# A minibinder on the strand and loop surface of a VOC family protein

The binder covers a largely hydrophobic surface on a VOC family protein from Chloroflexota: an N-terminal strand, the side of a neighbouring helix, and a loop rich in proline.

Target sequence: MHTGMLWFDNDPRTTLSIKIQKAMDFYNKKFGRIPDLCLVHPSMLDSGQRQVELGKLVIRPYKPVMPGHLWIGVEDQK

Starting binder, 88 residues: GKSKKELVNEIIDLAQELVRKVEEMEATPQGDKQFIVAAAYEEFKKDPGVRQQVKETLKKLPNEDLILSINMLKNLIAIVDEDLAAAQ

The predicted pose of the binder on its target:
Amino acid sequence: MHTGMLWFDNDPRTTLSIKIQKAMDFYNKKFGRIPDLCLVHPSMLDSGQRQVELGKLVIRPYKPVMPGHLWIGVEDQK
Amino acid sequence: GKSKKELVNEIIDLAQELVRKVEEMEATPQGDKQFIVAAAYEEFKKDPGVRQQVKETLKKLPNEDLILSINMLKNLIAIVDEDLAAAQ
Repeated sequence: MHTGMLWFDNDPRTTLSIKIQKAMDFYNKKFGRIPDLCLVHPSMLDSGQRQVELGKLVIRPYKPVMPGHLWIGVEDQK
Repeated sequence: GKSKKELVNEIIDLAQELVRKVEEMEATPQGDKQFIVAAAYEEFKKDPGVRQQVKETLKKLPNEDLILSINMLKNLIAIVDEDLAAAQ
């Protein structure tokens, strides 16, 4: 989890996909790169989902990222 | 180990510390764009009501998950501290 951004958005009026889209837009504007990985707490996904896709972005459950937050960035390759 | 109340409070304290340090790092010219550690919502920093909502959510998690979050926040803070030290 070395190259990425921890993003907070607990607005109950927006869906997870909207929250992720906002974080992707911010990341791209700030850093000039398109993220390919988003980590969210398992409670933010349907039970049993291991992976969800939003375009090219992969969304995975990751317990260390607390609910109401997401980690977004590029996956380290090695 | 620590109680749930202690773990929750530690997470809030670490998250606030991370936000403050990231703001300091972004104000320096030494930032490496490939090492993007964290950004937190401004209202988490400024609004105790938002922080209380986060506490209420955290109280519902098992203590094991809270410990994982603490370790993640500590690791992120350590990365930011390294970047800040390099800027000095």

All structures and binding outcomes here are computed, and none has been measured. Each variant is built on and compared with the incumbent, the best design so far.

## The binder's strand and surrounding helices

Introduced into the starting binder, Ala38→Val and Leu68→Tyr produce a predicted loss in binding. Beforehand, Ala38 on the binder's strand grazes the target's Gly4, Met5 and Leu6, while Leu68 in helix 4 rests against target Pro64. The variant has no reliably modelled placement, so its contacts cannot be read, and neither mutation can be blamed alone.

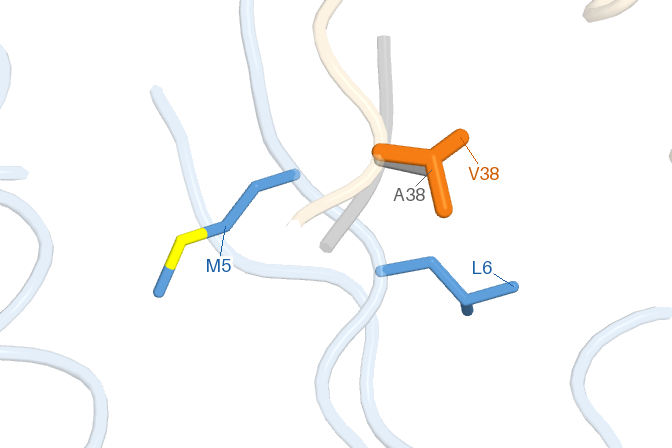
Binder Ala38→Val beside target Met5 and Leu6, with the old side chain gray, the new one orange and target residues blue. These views use one predicted model apiece and draw its polar contacts as dashes; the text counts only contacts that most of the models share.

Variant Thr57→Trp gives a loss in predicted affinity. Thr57, in binder helix 3, lies against target Pro67, and with tryptophan there the complex has no dependable arrangement. The indole may be too bulky for a site that suits a small side chain.

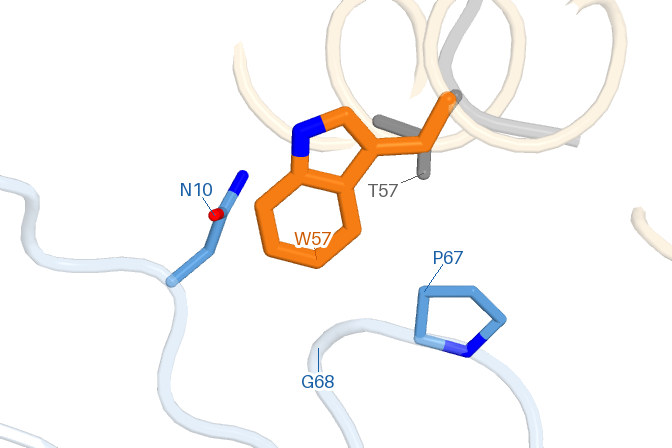
Binder Thr57→Trp with target Asn10, Pro67 and Gly68.

Glu26→Asp leaves the binder about as sticky toward the target in the prediction. Either acid, projecting from helix 1, forms a salt bridge with target Lys30, whose flexibility probably absorbs the shorter reach. The incumbent keeps glutamate.

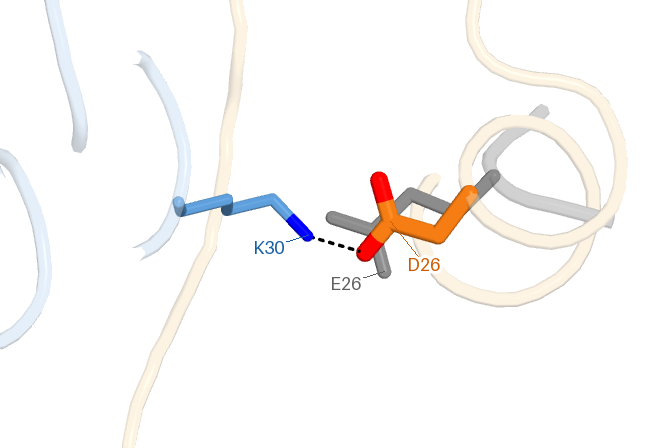
Binder Glu26→Asp with target Lys30.

Placed in the incumbent, Val54→Leu produces no net change in predicted binding and is not kept. This helix 3 side chain switches from target Phe8 to target His69, apparently trading one contact for another of similar worth.

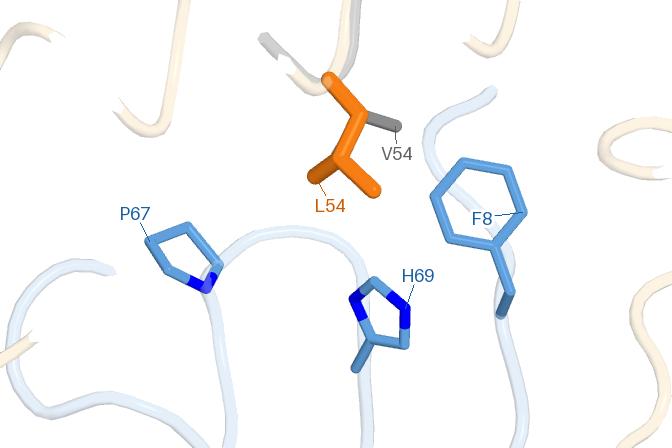
Binder Val54→Leu with target Phe8, Pro67 and His69.

Variant Leu68→His shows a predicted affinity loss. Leucine offers a nonpolar surface to the ring of target Pro64, whereas the histidine variant cannot be placed with any certainty. A polar, rigid imidazole is plausibly a poor substitute. The starting design remains the incumbent.

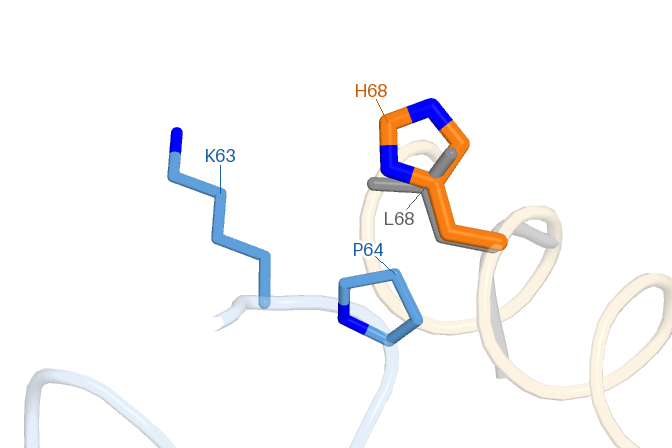
Binder Leu68→His with target Lys63 and Pro64.

Ala15→Leu is predicted to make the binder far stickier, and the variant becomes the incumbent. Alanine in helix 1 has no lasting contact with the target, but leucine reaches target Met66, likely filling hydrophobic space that a methyl group leaves open. The gain comes even though binder Ile11 leaves Met66, and binder Ile36 loses both its backbone hydrogen bond to target Gly4 and its contact with target Phe31.

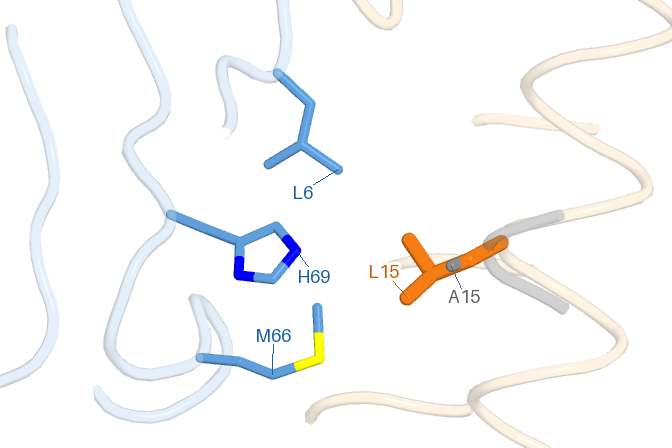
Binder Ala15→Leu with target Leu6, Met66 and His69.

## The strand pairing and its flanks

Introduced together, Gln34→Glu and Leu61→Phe produce a loss in predicted binding and are dropped. Both sit in binder loops. Gln34 has no consistent partner, while Glu34 meets target Thr3 and Phe31, hydrogen-bonds to Tyr27 and forms a salt bridge with Arg33. Phe61 retains leucine's contact with target Pro67 and adds His41 and Ser43, and binder Asp65 gains a hydrogen bond to that histidine. These added contacts do not explain the loss.

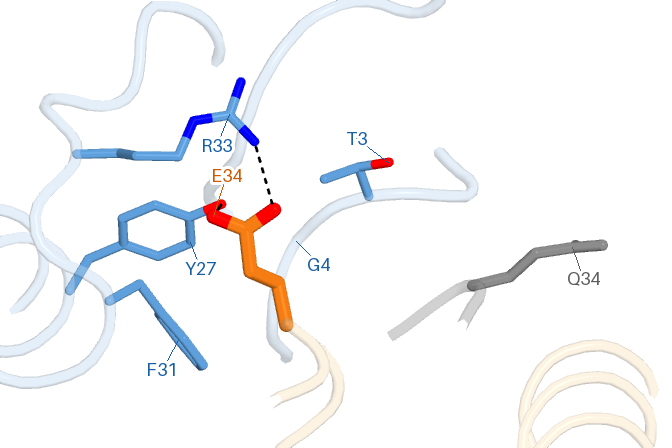
Binder Gln34→Glu, with the old binder overlaid on the new pose, near target Thr3, Tyr27, Phe31 and Arg33.

The variant with Ala38→Ser and Met72→Phe comes out at parity in predicted affinity. Where Ala38 only brushes target Leu6, Ser38 makes a backbone hydrogen bond with it and touches Met5 and Trp7. In helix 4, Phe72 holds on to target Pro64 and Val65 but exchanges Met1 for Tyr62. Binder Tyr41 also picks up target Trp7. The pair appears tolerated, though opposing effects could cancel, and neither mutation is kept.

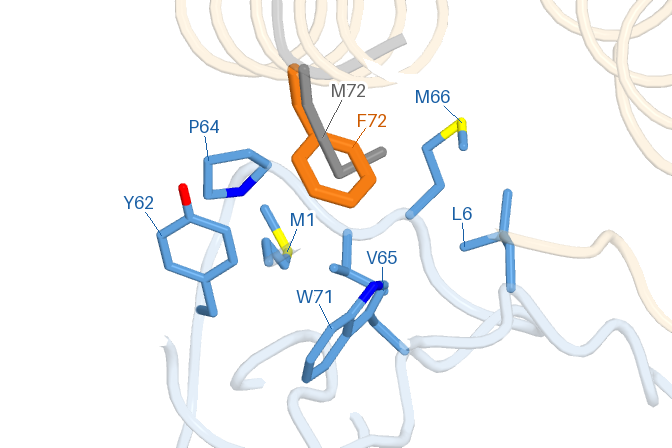
Binder Met72→Phe with target residues including Met1, Tyr62, Pro64 and Val65.

Phe35→Arg with Ala38→Trp renders the binder stickier in the prediction, and both enter the incumbent. In the loop before the strand, Phe35 leans on target Phe31, whereas Arg35 lies against target Thr3 and forms a backbone hydrogen bond with Gly4. Trp38 turns a glancing contact with target Leu6 into packing against Leu6 and Phe8.

Further along the binder, Ala39 and Tyr41 gain backbone hydrogen bonds to target Phe8, and Ala40 settles against it, although Tyr41 lets go of target His69. More extensive strand pairing may underlie the gain, but this variant cannot divide the credit between its mutations.

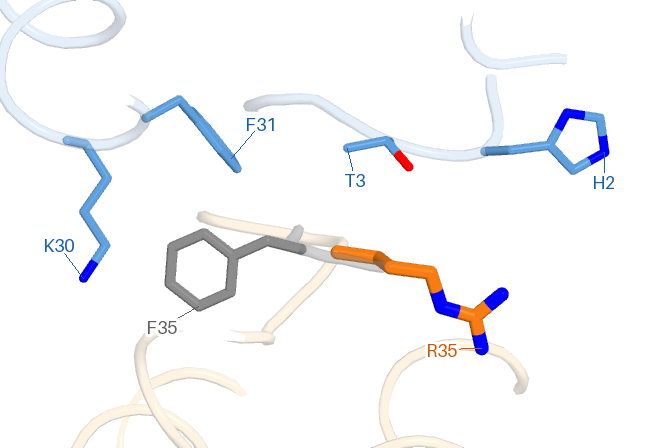
Binder Phe35→Arg with target His2, Thr3, Lys30 and Phe31.

In the incumbent, Arg35→His produces a predicted loss in binding, so arginine stays. Histidine touches target His2 in place of Thr3 and lacks the backbone bond to Gly4. The binder shifts: its Ile36 and Trp38 now bond to Gly4 instead of Val37 doing so, Trp38 takes over target Met5 from Val37, and Ile36 leaves target Trp71. This suggests that arginine helps hold the paired strands in a favorable alignment.

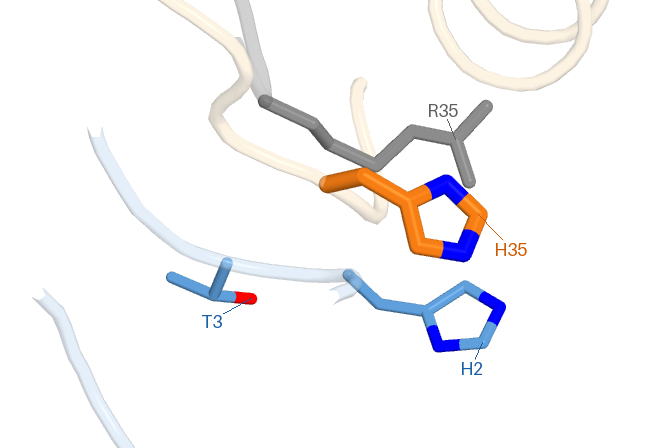
Binder Arg35→His with target His2 and Thr3.

The variant carrying Val37→Asp and Leu68→Met loses predicted affinity and is set aside. On the strand, Asp37 preserves valine's backbone bonds to target Gly4 and Leu6 and its contacts with Met5, Lys30 and Phe31, adding a salt bridge to Lys30. Met68, like leucine, touches target Lys63 and Pro64.

Nearby, binder Ala39 gains target Met5, Ala40 moves from target Phe8 to Trp7, Arg35 loses target Thr3, and Tyr41 loses its backbone bond to Phe8. Burying a carboxylate among nonpolar groups may cost more than the salt bridge returns, but the aspartate is not tested alone.

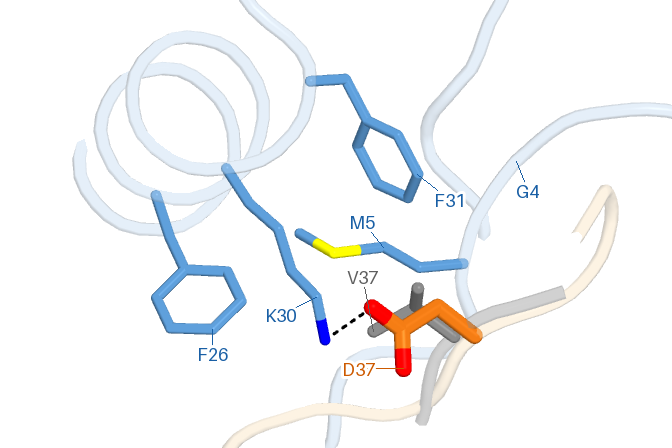
Binder Val37→Asp with target Gly4, Met5, Phe26, Lys30 and Phe31.

Trp38→Ala and Ala40→Gly together make the modelled binder stickier, and both are carried forward. Ala38 gives up tryptophan's packing on target Leu6 and Phe8 and merely skims Leu6. Gly40, in the following loop, trades alanine's contact with Phe8 for a faint touch on target Trp7 and Phe8.

Their neighbours gain, with binder Leu15 reaching target His69, Ala39 reaching target Met5, and Tyr41 reaching target Leu6 while losing its backbone bond to Phe8. Smaller residues may let the surrounding surfaces fit more closely. The tryptophan is evidently dispensable, at least alongside Gly40.

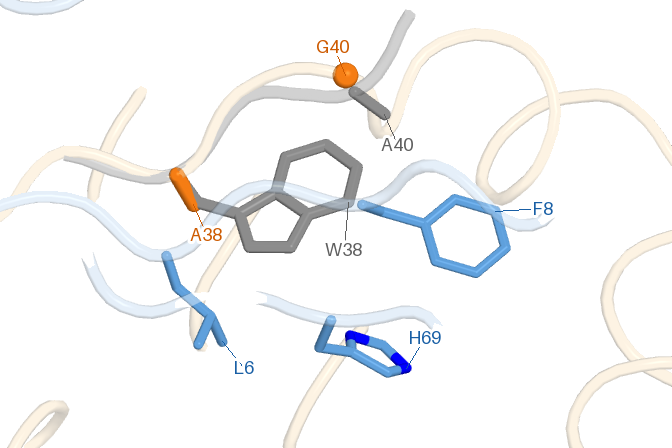
Binder Trp38→Ala and Ala40→Gly with target Leu6, Phe8 and His69.

## Around the target's Pro64 and Phe8

Introduced into the incumbent, Leu68→Val leaves predicted binding about level and is not adopted. Valine still meets target Pro64, and binder Ile11 regains target Met66. Set beside the histidine result, this suggests that aliphatic character matters more here than leucine's full length.

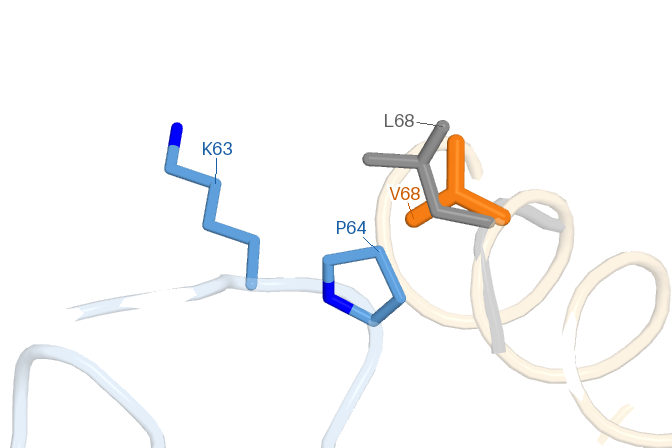
Binder Leu68→Val with target Lys63 and Pro64.

Variant Val50→Tyr yields parity in predicted affinity, and valine stays. From helix 3, tyrosine maintains the contact with target Phe8 and adds a hydrogen bond to Asn10. Losses elsewhere may offset that bond, as binder Ala39, Tyr41 and Phe44 part from target Met5, Trp7 and Phe8, respectively.

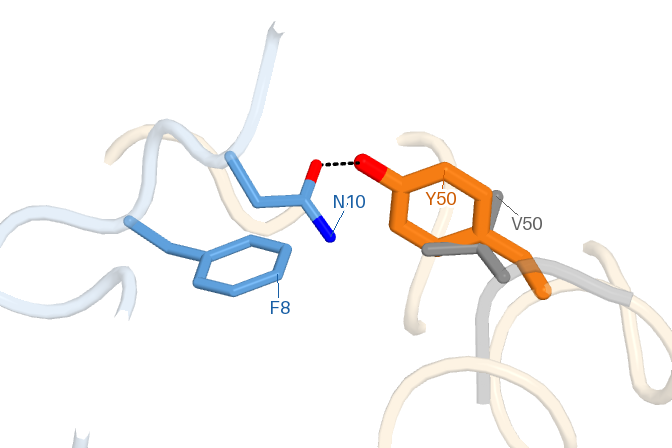
Binder Val50→Tyr with target Phe8 and Asn10.

Tyr41→Arg is predicted to leave the binder neither more nor less sticky. The loop tyrosine spreads across target Leu6, Trp7, Phe8 and His69, hydrogen-bonding to the last. Arginine lies against Phe8, pairs with its backbone and hydrogen-bonds to target Asn10. Binder Leu15 and Met72 gain target Met66, while Ala39 loses target Met5. The two arrangements seem comparable, and tyrosine is retained.

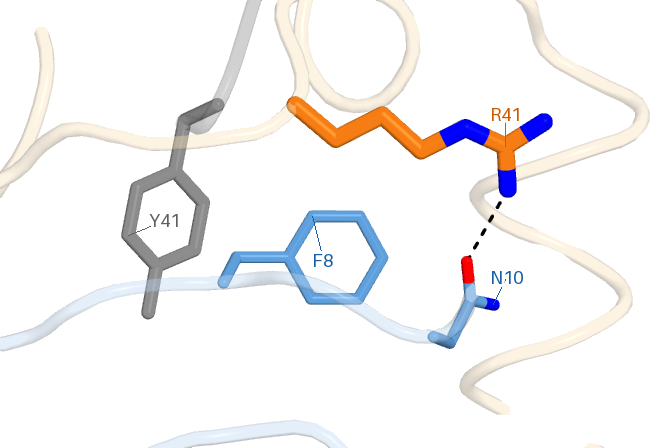
Binder Tyr41→Arg, with the old binder overlaid on the new pose, near target Phe8 and Asn10.

Added to helix 4 of the incumbent, Ser69→Val and Leu76→Tyr produce a predicted loss in binding. Ser69 touches target Met66 and hydrogen-bonds to the backbone of Pro64. Valine contacts both but has no hydroxyl to make that bond. Tyr76 keeps leucine's contact with target Trp71 and loses Met1, while binder Leu15 gains Met66. Either the missing hydrogen bond or the altered packing could be responsible, and neither mutation is kept.

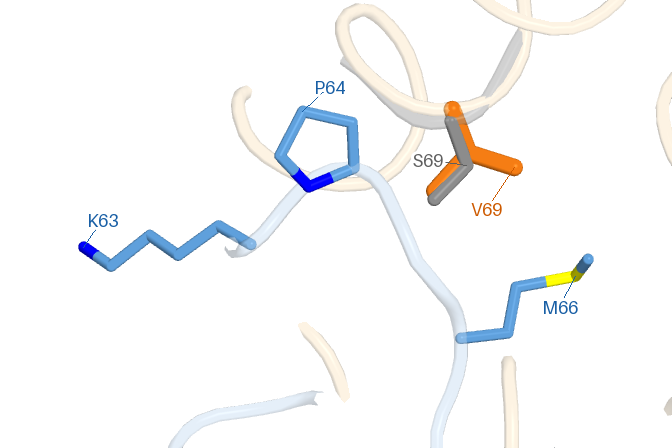
Binder Ser69→Val with target Lys63, Pro64 and Met66.

## The whole interface

The best design overall differs from the start by Ala15→Leu, Phe35→Arg and Ala40→Gly, with position 38 back at alanine. Its predicted binding is far better than that of the start, and its interface is modelled with confidence.

Final binder: GKSKKELVNEIIDLLQELVRKVEEMEATPQGDKQRIVAAGYEEFKKDPGVRQQVKETLKKLPNEDLILSINMLKNLIAIVDEDLAAAQ

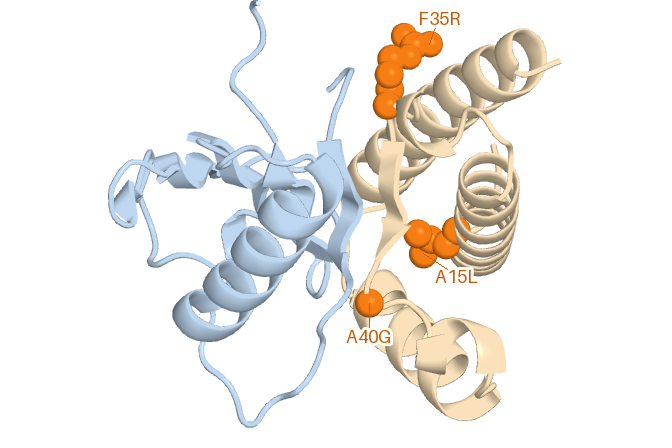
The final complex, with the target pale blue, the binder pale orange and side chains that differ from the start as orange spheres.

The predictions favor a binder that pairs its backbone with the target's Gly4, Leu6 and Phe8, here through Arg35, Val37 and Ala39. Arginine is preferred to histidine at binder position 35, and the best design combines a nonpolar valine at 37 with small residues at 38 and 40.

Around that pairing, they favor hydrophobic cover, above all leucine at binder position 15. Binder Leu58 and Leu73 meet target Met66, an aliphatic leucine or valine at 68 meets target Pro64, and Phe44, Val50 and Val54 surround target Phe8. Polar support comes from binder Ser69 and from either acid at 26 facing target Lys30. Binder positions 41, 50 and 54 tolerate the alternatives tried.

The predictions disfavor tryptophan at binder position 57 and histidine at 68. Asp37, Val69, Tyr76 and Tyr68 warrant caution, though each loses only as part of a pair. Extra contacts alone are a poor guide, since Glu34 with Phe61 enlarges the interface and still lowers predicted affinity.